The starting design is an 82-residue helical minibinder that lays its third helix across a bacterial YagK/YfjJ domain-containing protein, with its other helices adding contacts around it. All structures and outcomes here are computed predictions, and none has been tested in the laboratory.

Target sequence: MKDIYLALVHARDSIDRPLALRYTLGLIDDHSFDIKKLTRKIRTIFKDAGYSFIYSFEHAENRGLHLEMILVINQAKYSPLTIFNLLRKIFFNMDGVEIHNEKYKTVSLNFHERKEEYITSGSKVGHSLKKTDQFSDCVYRASYLAKQEDKLQVKYKKTFGTITG

Starting binder: MRNLSDEEFERVAREFLRLYREKGGSLNERNFFSFLRENFMDPGGMVTLEGFRFTVSEVLEMILSYLEAEGREEEVEALLRR

This is the structural model for those sequences.
């Protein structure tokens, strides 16, 4: 929990226009999925623009194994659709990812929009961390990643992590 | 989520693009999500196309992948442009 908060604070304080994006990736096997490969790619791609990345391996009986992620990027430099397009291509080339179509190279990747009953101005695809109410909501929703940790039966792997840059 | 055959994937992607244009949509990031919400989504937040149900993420991935595979790079760039 403390690590999640610190990663979000890092992004809020160091990124020009920090936008937090939430993703879920379906996995077929966590043994072959190389989280270090993913974090190196994120570090490399976003090094100059700034980032925070939070991840948790989770398992649910009706959903199966999946990776929950929060990626904070500089919205002045990247659109949310560009980020989605980058991530789906990275994941298609990684072992252990649930593939939906081989010819069209689609994966089990979902992004999560902010819940909103009424249309208002601003981005609906993520939390703008410079806005106090959106930062607080992002922290609250991210806290569930820490709560899901004790449901995993993974003996030899780190189930949660953060990186910042 | 549902694994479509290649033929089903192509049929659904083409039908989505046809309906999207018919409803007056343009492929750009600023309008894409709002347009889907207003014109395609059911109350449960899903999109039904050709008898299959999709999340918004699945529609987006399908369209990006389809356009890319068809060599329609200008349309991909328009969708990604900000």
């Amino acid at each position: 929990m403390k690590d999640i908060y610190l990663a979000l604070v890092h992004a809020r304080d160091s990124i020009d226009r920090p936008l937090a994006l939430r993703y879920t990736l379906g996995l077929i096997d966590d043994h072959s999925f190389d989280i270090k490969k993913l974090t190196r790619k994120i570090r490399t791609i976003f090094k100059d623009a700034g980032y925070s990345f939070i991840y948790s391996f989770e398992h649910a009986e009706n959903r199966g194994l999946h990776l929950e992620m929060i990626l904070v990027i500089n919205q002045a430099k990247y659109s949310p659709l560009t980020i989605f397009n980058l991530l789906r291509k990275i994941f298609f080339n990684m072992d252990g990812v649930e593939i939906h179509n081989e010819k069209y190279k689609t994966v089990s990747l979902n992004f999560h929009e902010r819940k909103e009953e009424y249309i208002t101005s601003g981005s609906k695809v993520g939390h703008s961390l410079k806005k106090t109410d959106q930062f607080s909501d992002c922290v609250y929703r991210a806290s569930y990643l820490a709560k899901q940790e004790d449901k995993l039966q993974v003996k030899y792997k780190k189930t949660f992590g953060t990186i910042t840059g | 989520m549902r694994n479509l055959s290649d033929e089903e994937f192509e049929r659904v992607a083409r039908e989505f693009l046809r309906l999207y244009r018919e409803k007056g949509g343009s492929l750009n990031e600023r309008n894409f999500f709002s347009f889907l919400r207003e014109n395609f989504m059911d109350p449960g937040g899903m999109v039904t196309l050709e008898g299959f149900r999709f999340t918004v993420s699945e529609v987006l991935e399908m369209i990006l992948s389809y356009l890319e595979a068809e060599g329609r790079e200008e349309e991909v760039e328009a969708l990604l442009r900000r």

Along binder helix 3, S57 and E61 hydrogen-bond to the target backbone at F111 and V107, respectively. Binder L60 and L64 rest against target F84, and binder E68 forms salt bridges with target R88 and K89. From helix 1, D6, F9 and E10 meet the target loop around K103 and Y104. Helix 2 sets F33 against target L81, F111 and V125, while helix 4 brings L79 and L80 to target L81.

Each trial applies mutations to the best binder so far, called the baseline, and is judged against it.

## Trial 1

What does F9S+E58T+E68G do to the starting design?

It is predicted to weaken binding greatly. In the baseline, binder F9 lies against target Y104 and T106, binder E68 pairs with target R88 and K89, and binder E58 only grazes target H100. The variant cannot be placed reliably on the target. Losing the aromatic ring and the salt bridges is a plausible cause, and glycine may also loosen helix 3.

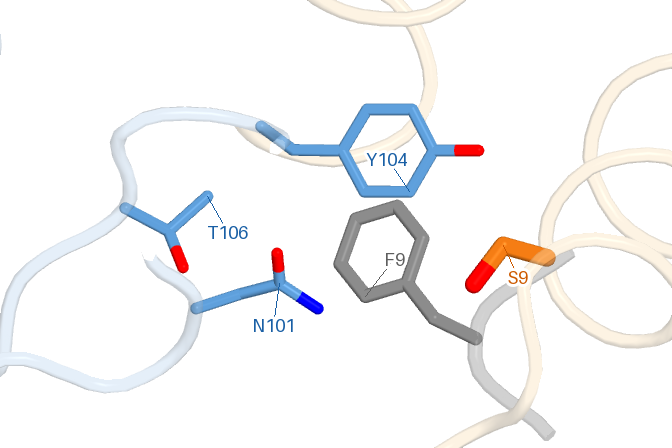
F9S, with the old side chain in gray, the new one in orange, and target N101, Y104 and T106 in blue. These views use one predicted model apiece and draw its polar contacts as dashes; the text goes by what most predictions agree on, which may be fewer bonds.

## Trial 2

How does the binder respond to E38R+S57E+S65P?

These mutations are predicted to weaken binding severely, leaving no dependable model of the complex. Binder E38 has no lasting target contact to lose, but S57 hydrogen-bonds to the backbone of target F111, and binder S65 touches target Y104. Glutamate may be too large for position 57, and proline probably distorts helix 3.

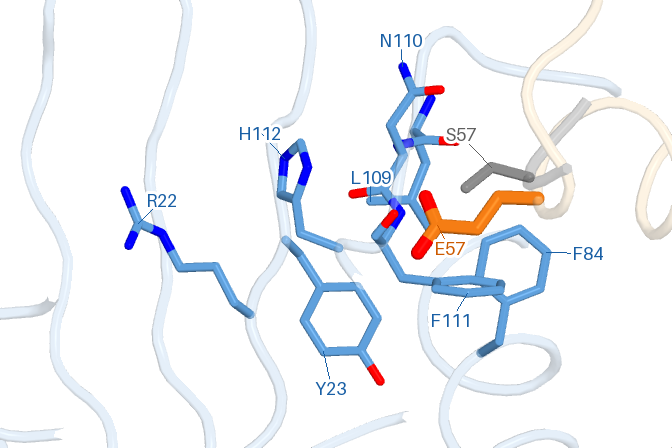
S57E, laid onto the baseline pose, near target F84, L109, N110 and F111.

## Trial 3

What follows from S57L+S65V+L79S?

This set is predicted to weaken binding by a wide margin. Leucine at binder position 57 reaches target P80, L81, F84 and F111 but gives up serine's hydrogen bond, and binder F33 loses target L81 and F111. Binder V65 adds contact with target R88, whereas serine at binder position 79 lets go of target L81. The new nonpolar contacts apparently fail to compensate.

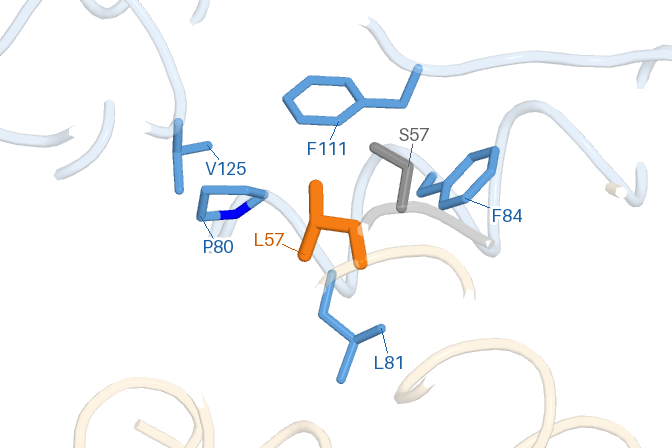
S57L, with the old binder laid onto the new pose, among target P80, L81, F84, F111 and V125.

## Trial 4

Does R37M+S57T help or hurt?

The pair is predicted to weaken binding sharply. Binder M37 still touches target K124 but cannot make arginine's salt bridge with target E113. Binder T57 keeps the hydrogen bond to target F111 and adds contact with target F84. The cost could come from leaving E113 without its partner or from fitting a branched side chain into the helix.

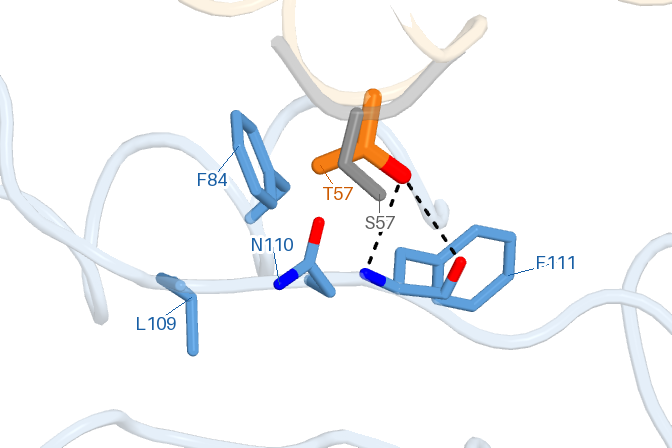
S57T beside target F84, L109, N110 and F111.

## Trial 5

What is the effect of L4E+E68D?

It is predicted to weaken binding greatly, and no trustworthy bound arrangement emerges. In the baseline, binder L4 hardly reaches target N101, while binder E68 bridges to target R88 and K89. Aspartate keeps the charge but is one carbon shorter, so reach may matter here, although the new charge at binder position 4 could also contribute.

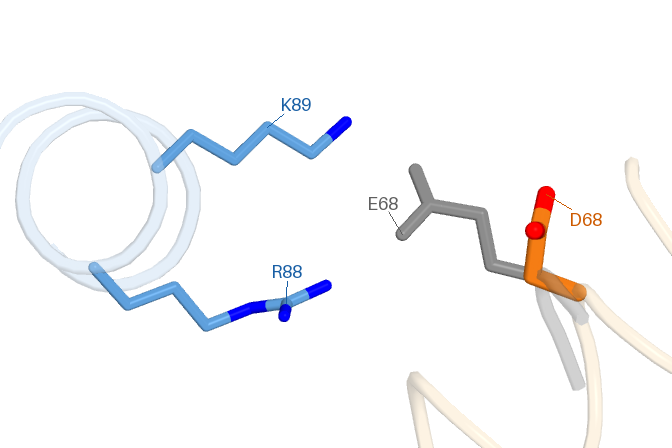
E68D, laid onto the baseline pose, with target R88 and K89.

## Trial 6

How does M1N+N3L+L80Y, at the two ends of the chain, fare?

Together these mutations are predicted to weaken binding severely, and the binder's placement becomes uncertain. Beforehand, binder M1 touches target H100 and binder N3 has no steady partner. Binder L80 nestles against target L81 and N85 while its backbone hydrogen-bonds to target S79 and T82. A bulky tyrosine may fit poorly there.

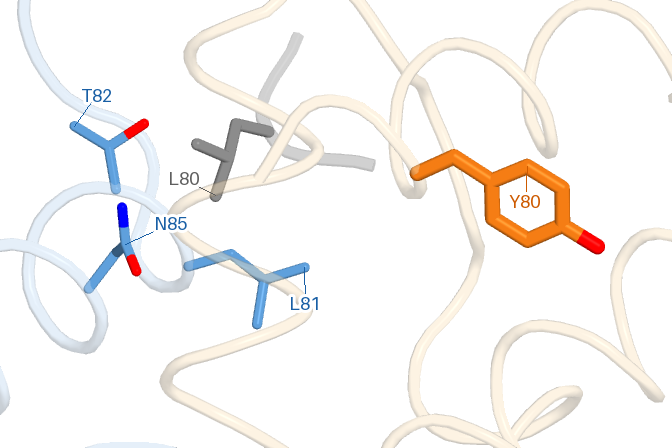
L80Y, laid onto the baseline pose, with target L81, T82 and N85.

## Trial 7

What happens with F9R+E61S?

This pair is predicted to weaken binding, though less drastically than the earlier sets. Binder R9 keeps contact with target Y104 but trades target T106 for N101. Binder S61 only brushes target F84, R88 and T106, and the hydrogen bond to target V107 disappears. Either mutation could be responsible, but arginine seems a poor substitute for an aromatic ring beside a lysine-bearing loop.

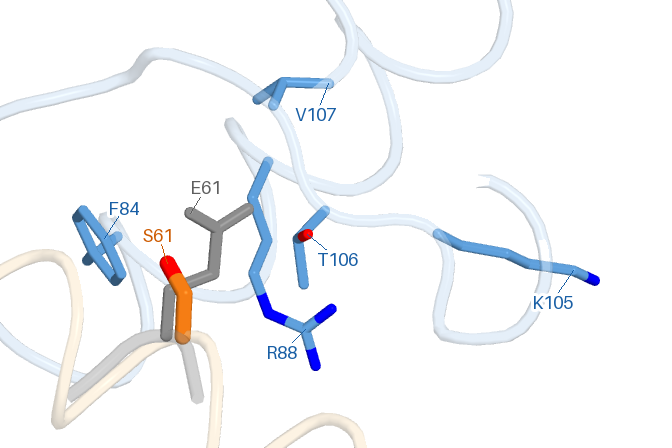
E61S facing target F84, R88, T106 and V107.

## Trial 8

Which way does R37H+L60V move the design?

It is predicted to strengthen binding, and both mutations enter the baseline. Binder H37 replaces the salt bridge to target E113 with a hydrogen bond and removes arginine's positive charge from beside target K124. Binder V60 retains target L81 and F84 and also reaches F111. Relief of repulsion and a better nonpolar fit are both reasonable explanations, which this trial cannot separate.

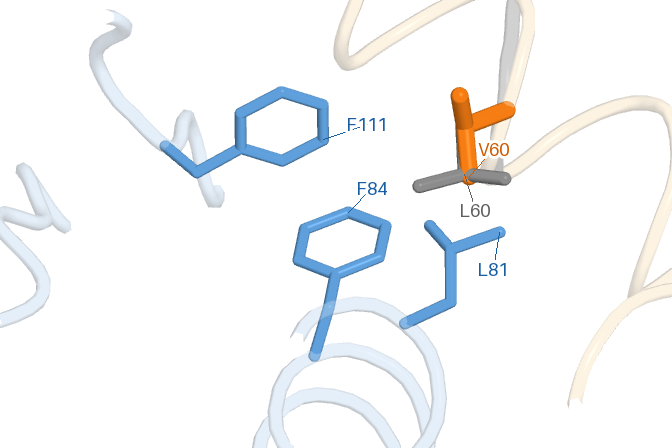
L60V against target L81, F84 and F111.

## Trial 9

What does E29S+A69E+L80E do to this new baseline?

The combination is predicted to strengthen binding, so all three mutations are carried forward. Binder E69 keeps alanine's contact with target Y104 and adds a salt bridge to target K105. Binder E80 preserves the backbone hydrogen bonds to target S79 and T82, leaves target L81 and hydrogen-bonds to target N85. Binder S29 gives up hydrogen bonds that glutamate makes to target S79 and L81 in the trial 8 design. The new polar contacts plausibly outweigh these losses.

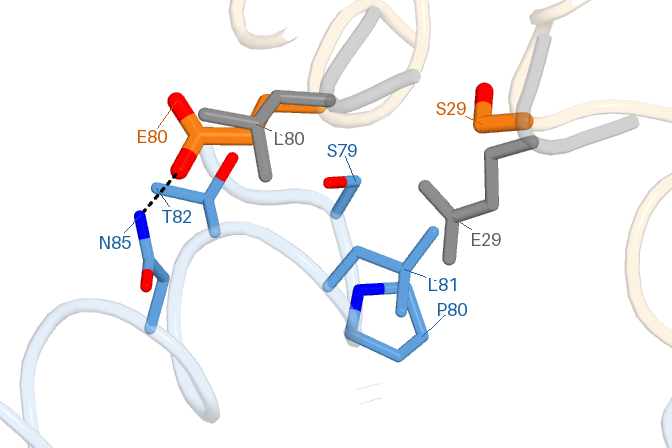
L80E and E29S around target S79, L81, T82 and N85.

## Trial 10

How does R2H+D6H+E80Y compare with the baseline?

It is predicted to weaken binding greatly. Binder H2 mostly withdraws from target H100, and binder H6 hydrogen-bonds to target Y104 instead of N101. Nearby, binder E10 loses its salt bridge with target K103. Binder Y80 still hydrogen-bonds to target N85, but its backbone no longer holds target S79 and T82. Damage at either edge of the interface could explain the result.

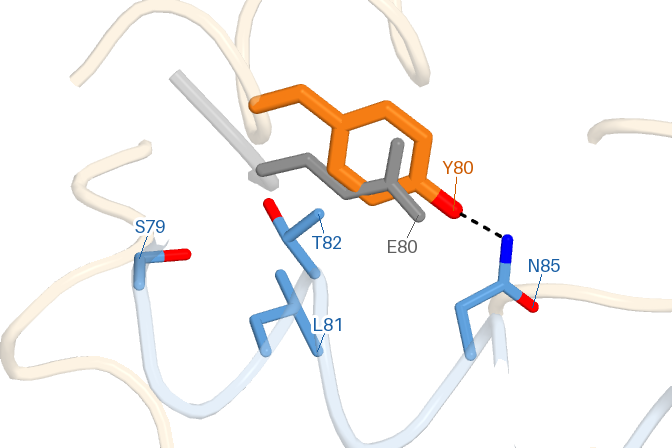
E80Y with target S79, L81, T82 and N85.

## Trial 11

What comes of introducing methionines with V60M+Y66M?

The pair is predicted to weaken binding steeply. Binder M60 keeps target F84 and F111 and adds L81, while binder M66 touches target Y104 as tyrosine does. These contacts do not explain the drop. Elsewhere, binder F33 loses target V125 and binder V56 loses target F111, which may reflect a disturbed fit.

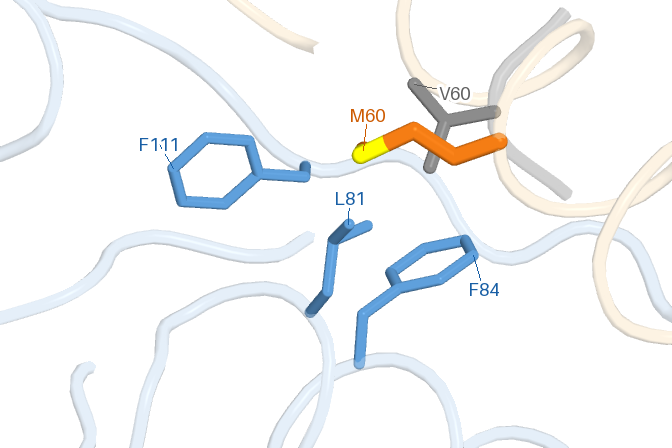
V60M next to target L81, F84 and F111.

## Trial 12

What do the aromatic mutations L79F+E80Y do in helix 4?

They are predicted to weaken binding greatly. Binder F79 only skims target L81, where leucine sits firmly. As in trial 10, binder Y80 keeps a hydrogen bond to target N85 but loses the backbone bonds to target S79 and T82. The repetition suggests that tyrosine unseats this end of the helix, although it is never tested alone.

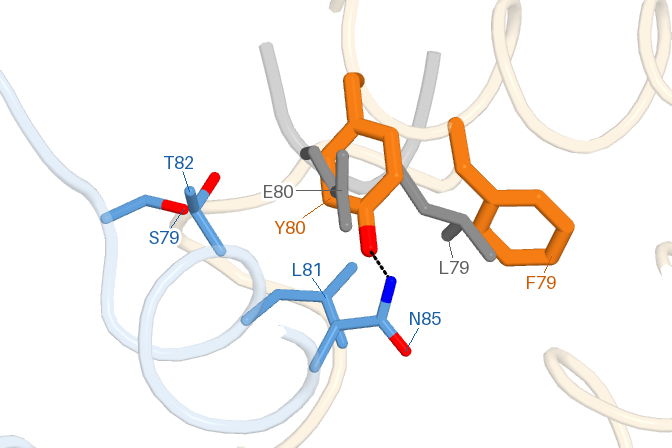
E80Y and L79F beside target S79, L81, T82 and N85.

## Trial 13

Where does E61R+S65R+E68Q leave the design?

This set is predicted to weaken binding severely, and the complex can no longer be modelled with confidence. In the baseline, all three binder positions contact target R88, and binder E68 also pairs with target K89. Removing acids and adding arginines probably turns attraction to this positive surface into repulsion.

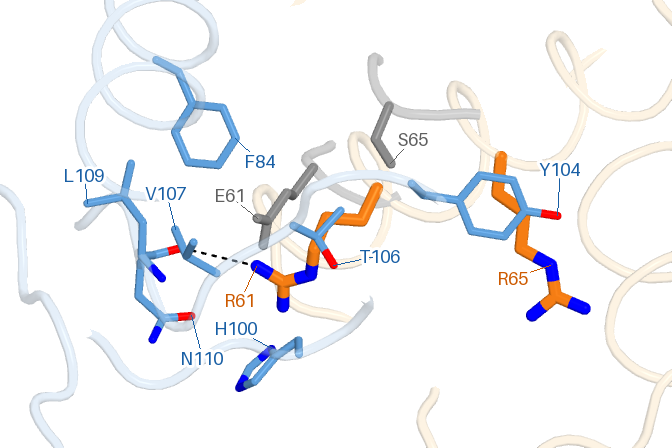
E61R and S65R near target F84, Y104, T106 and V107.

## Trial 14

Is S5E+L64H a gain or a loss?

It is predicted to weaken binding by a large amount. Binder E5 makes only faint contact with target N101, and binder H64 touches target N85 just as leucine does, so the direct contacts explain little. Binder E68 does lose its hydrogen bond to target N85, hinting that histidine disturbs its neighbours.

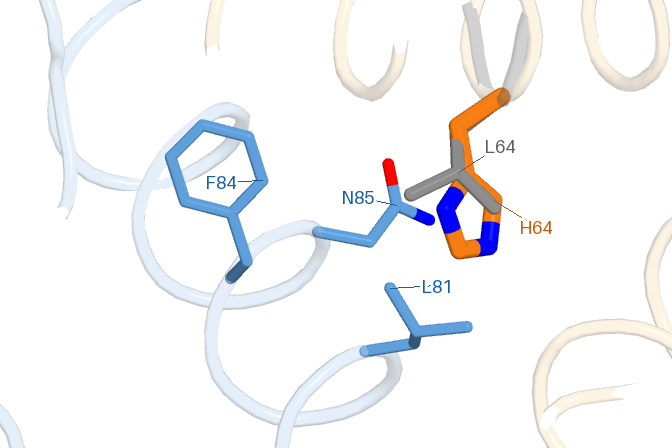
L64H with target L81, F84 and N85.

## Trial 15

What results from the smaller side chains of F33L+E61S?

They are predicted to leave binding about the same, and the baseline stays. Binder L33 loses target L81 and scarcely meets F111 and V125. Binder S61 keeps only target F84. New contacts, including a hydrogen bond from binder T55 to target N110, may compensate. This tolerance points toward F9R as the problem in trial 7, though the backgrounds differ.

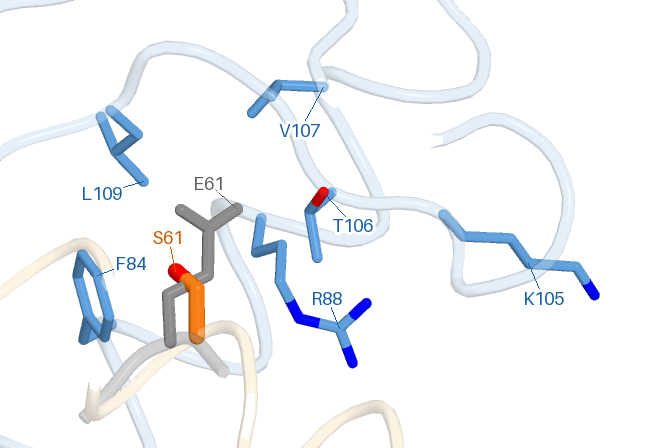
E61S opposite target F84, R88, T106 and V107.

## Trial 16

How does D6K+F9I in helix 1 turn out?

The pair is predicted to weaken binding sharply. Binder K6 loses aspartate's hydrogen bond to target N101 and puts a positive charge near target K103. Binder I9 retains target Y104 but loses N101 and T106, and binder E10 parts from target K103 and Y104. Repulsion and the missing ring probably loosen the hold on this loop.

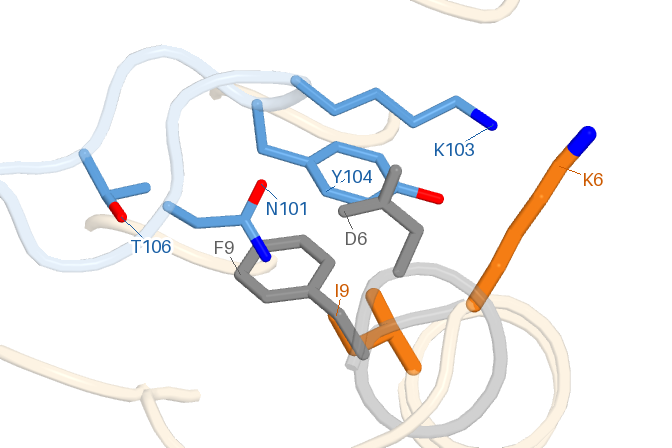
D6K and F9I with target N101, K103, Y104 and T106.

## What the target wants

The best design comes from trial 9 and carries E29S+R37H+L60V+A69E+L80E. Together these mutations are predicted to strengthen binding over the start, with a confidently modelled interface.

Final binder: MRNLSDEEFERVAREFLRLYREKGGSLNSRNFFSFLHENFMDPGGMVTLEGFRFTVSEVVEMILSYLEEEGREEEVEALERR

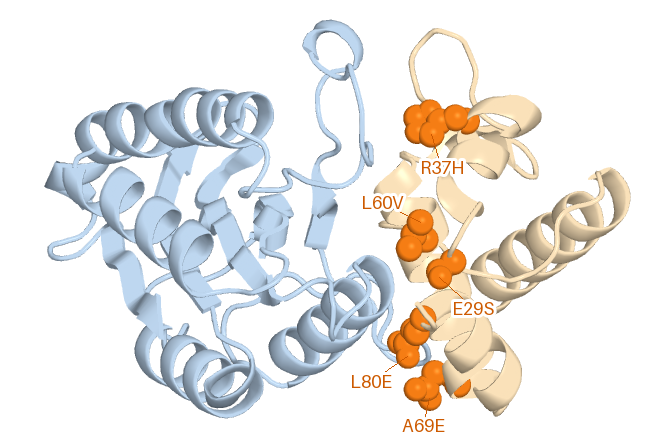
The final complex, with the target in pale blue, the binder in pale orange and the mutated side chains as orange spheres.

Because mutations always come in groups, preferences at single positions are inferences. The predictions favor acidic side chains facing the target's positive ones: binder E68 at target R88 and K89, binder E69 at target K105, and binder D6 and E10 near target K103. Every variant that replaces E68, even with aspartate or glutamine, loses its reliable placement.

In the middle of the interface, they favor a small hydrogen-bonding serine at binder position 57, a compact valine at 60 against target F84 and F111, and leucine at 64. Around the edges, they favor aromatic binder F9 on target Y104, a polar partner such as binder H37 for target E113, binder L79 on target L81, and binder E80 with its backbone held by target S79 and T82. Binder positions 33 and 61 appear more forgiving, at least when shortened together.

The predictions argue against adding positive charge opposite target R88 or K103, putting glycine or proline in helix 3, enlarging binder position 57, and placing aromatic rings at binder positions 79 and 80.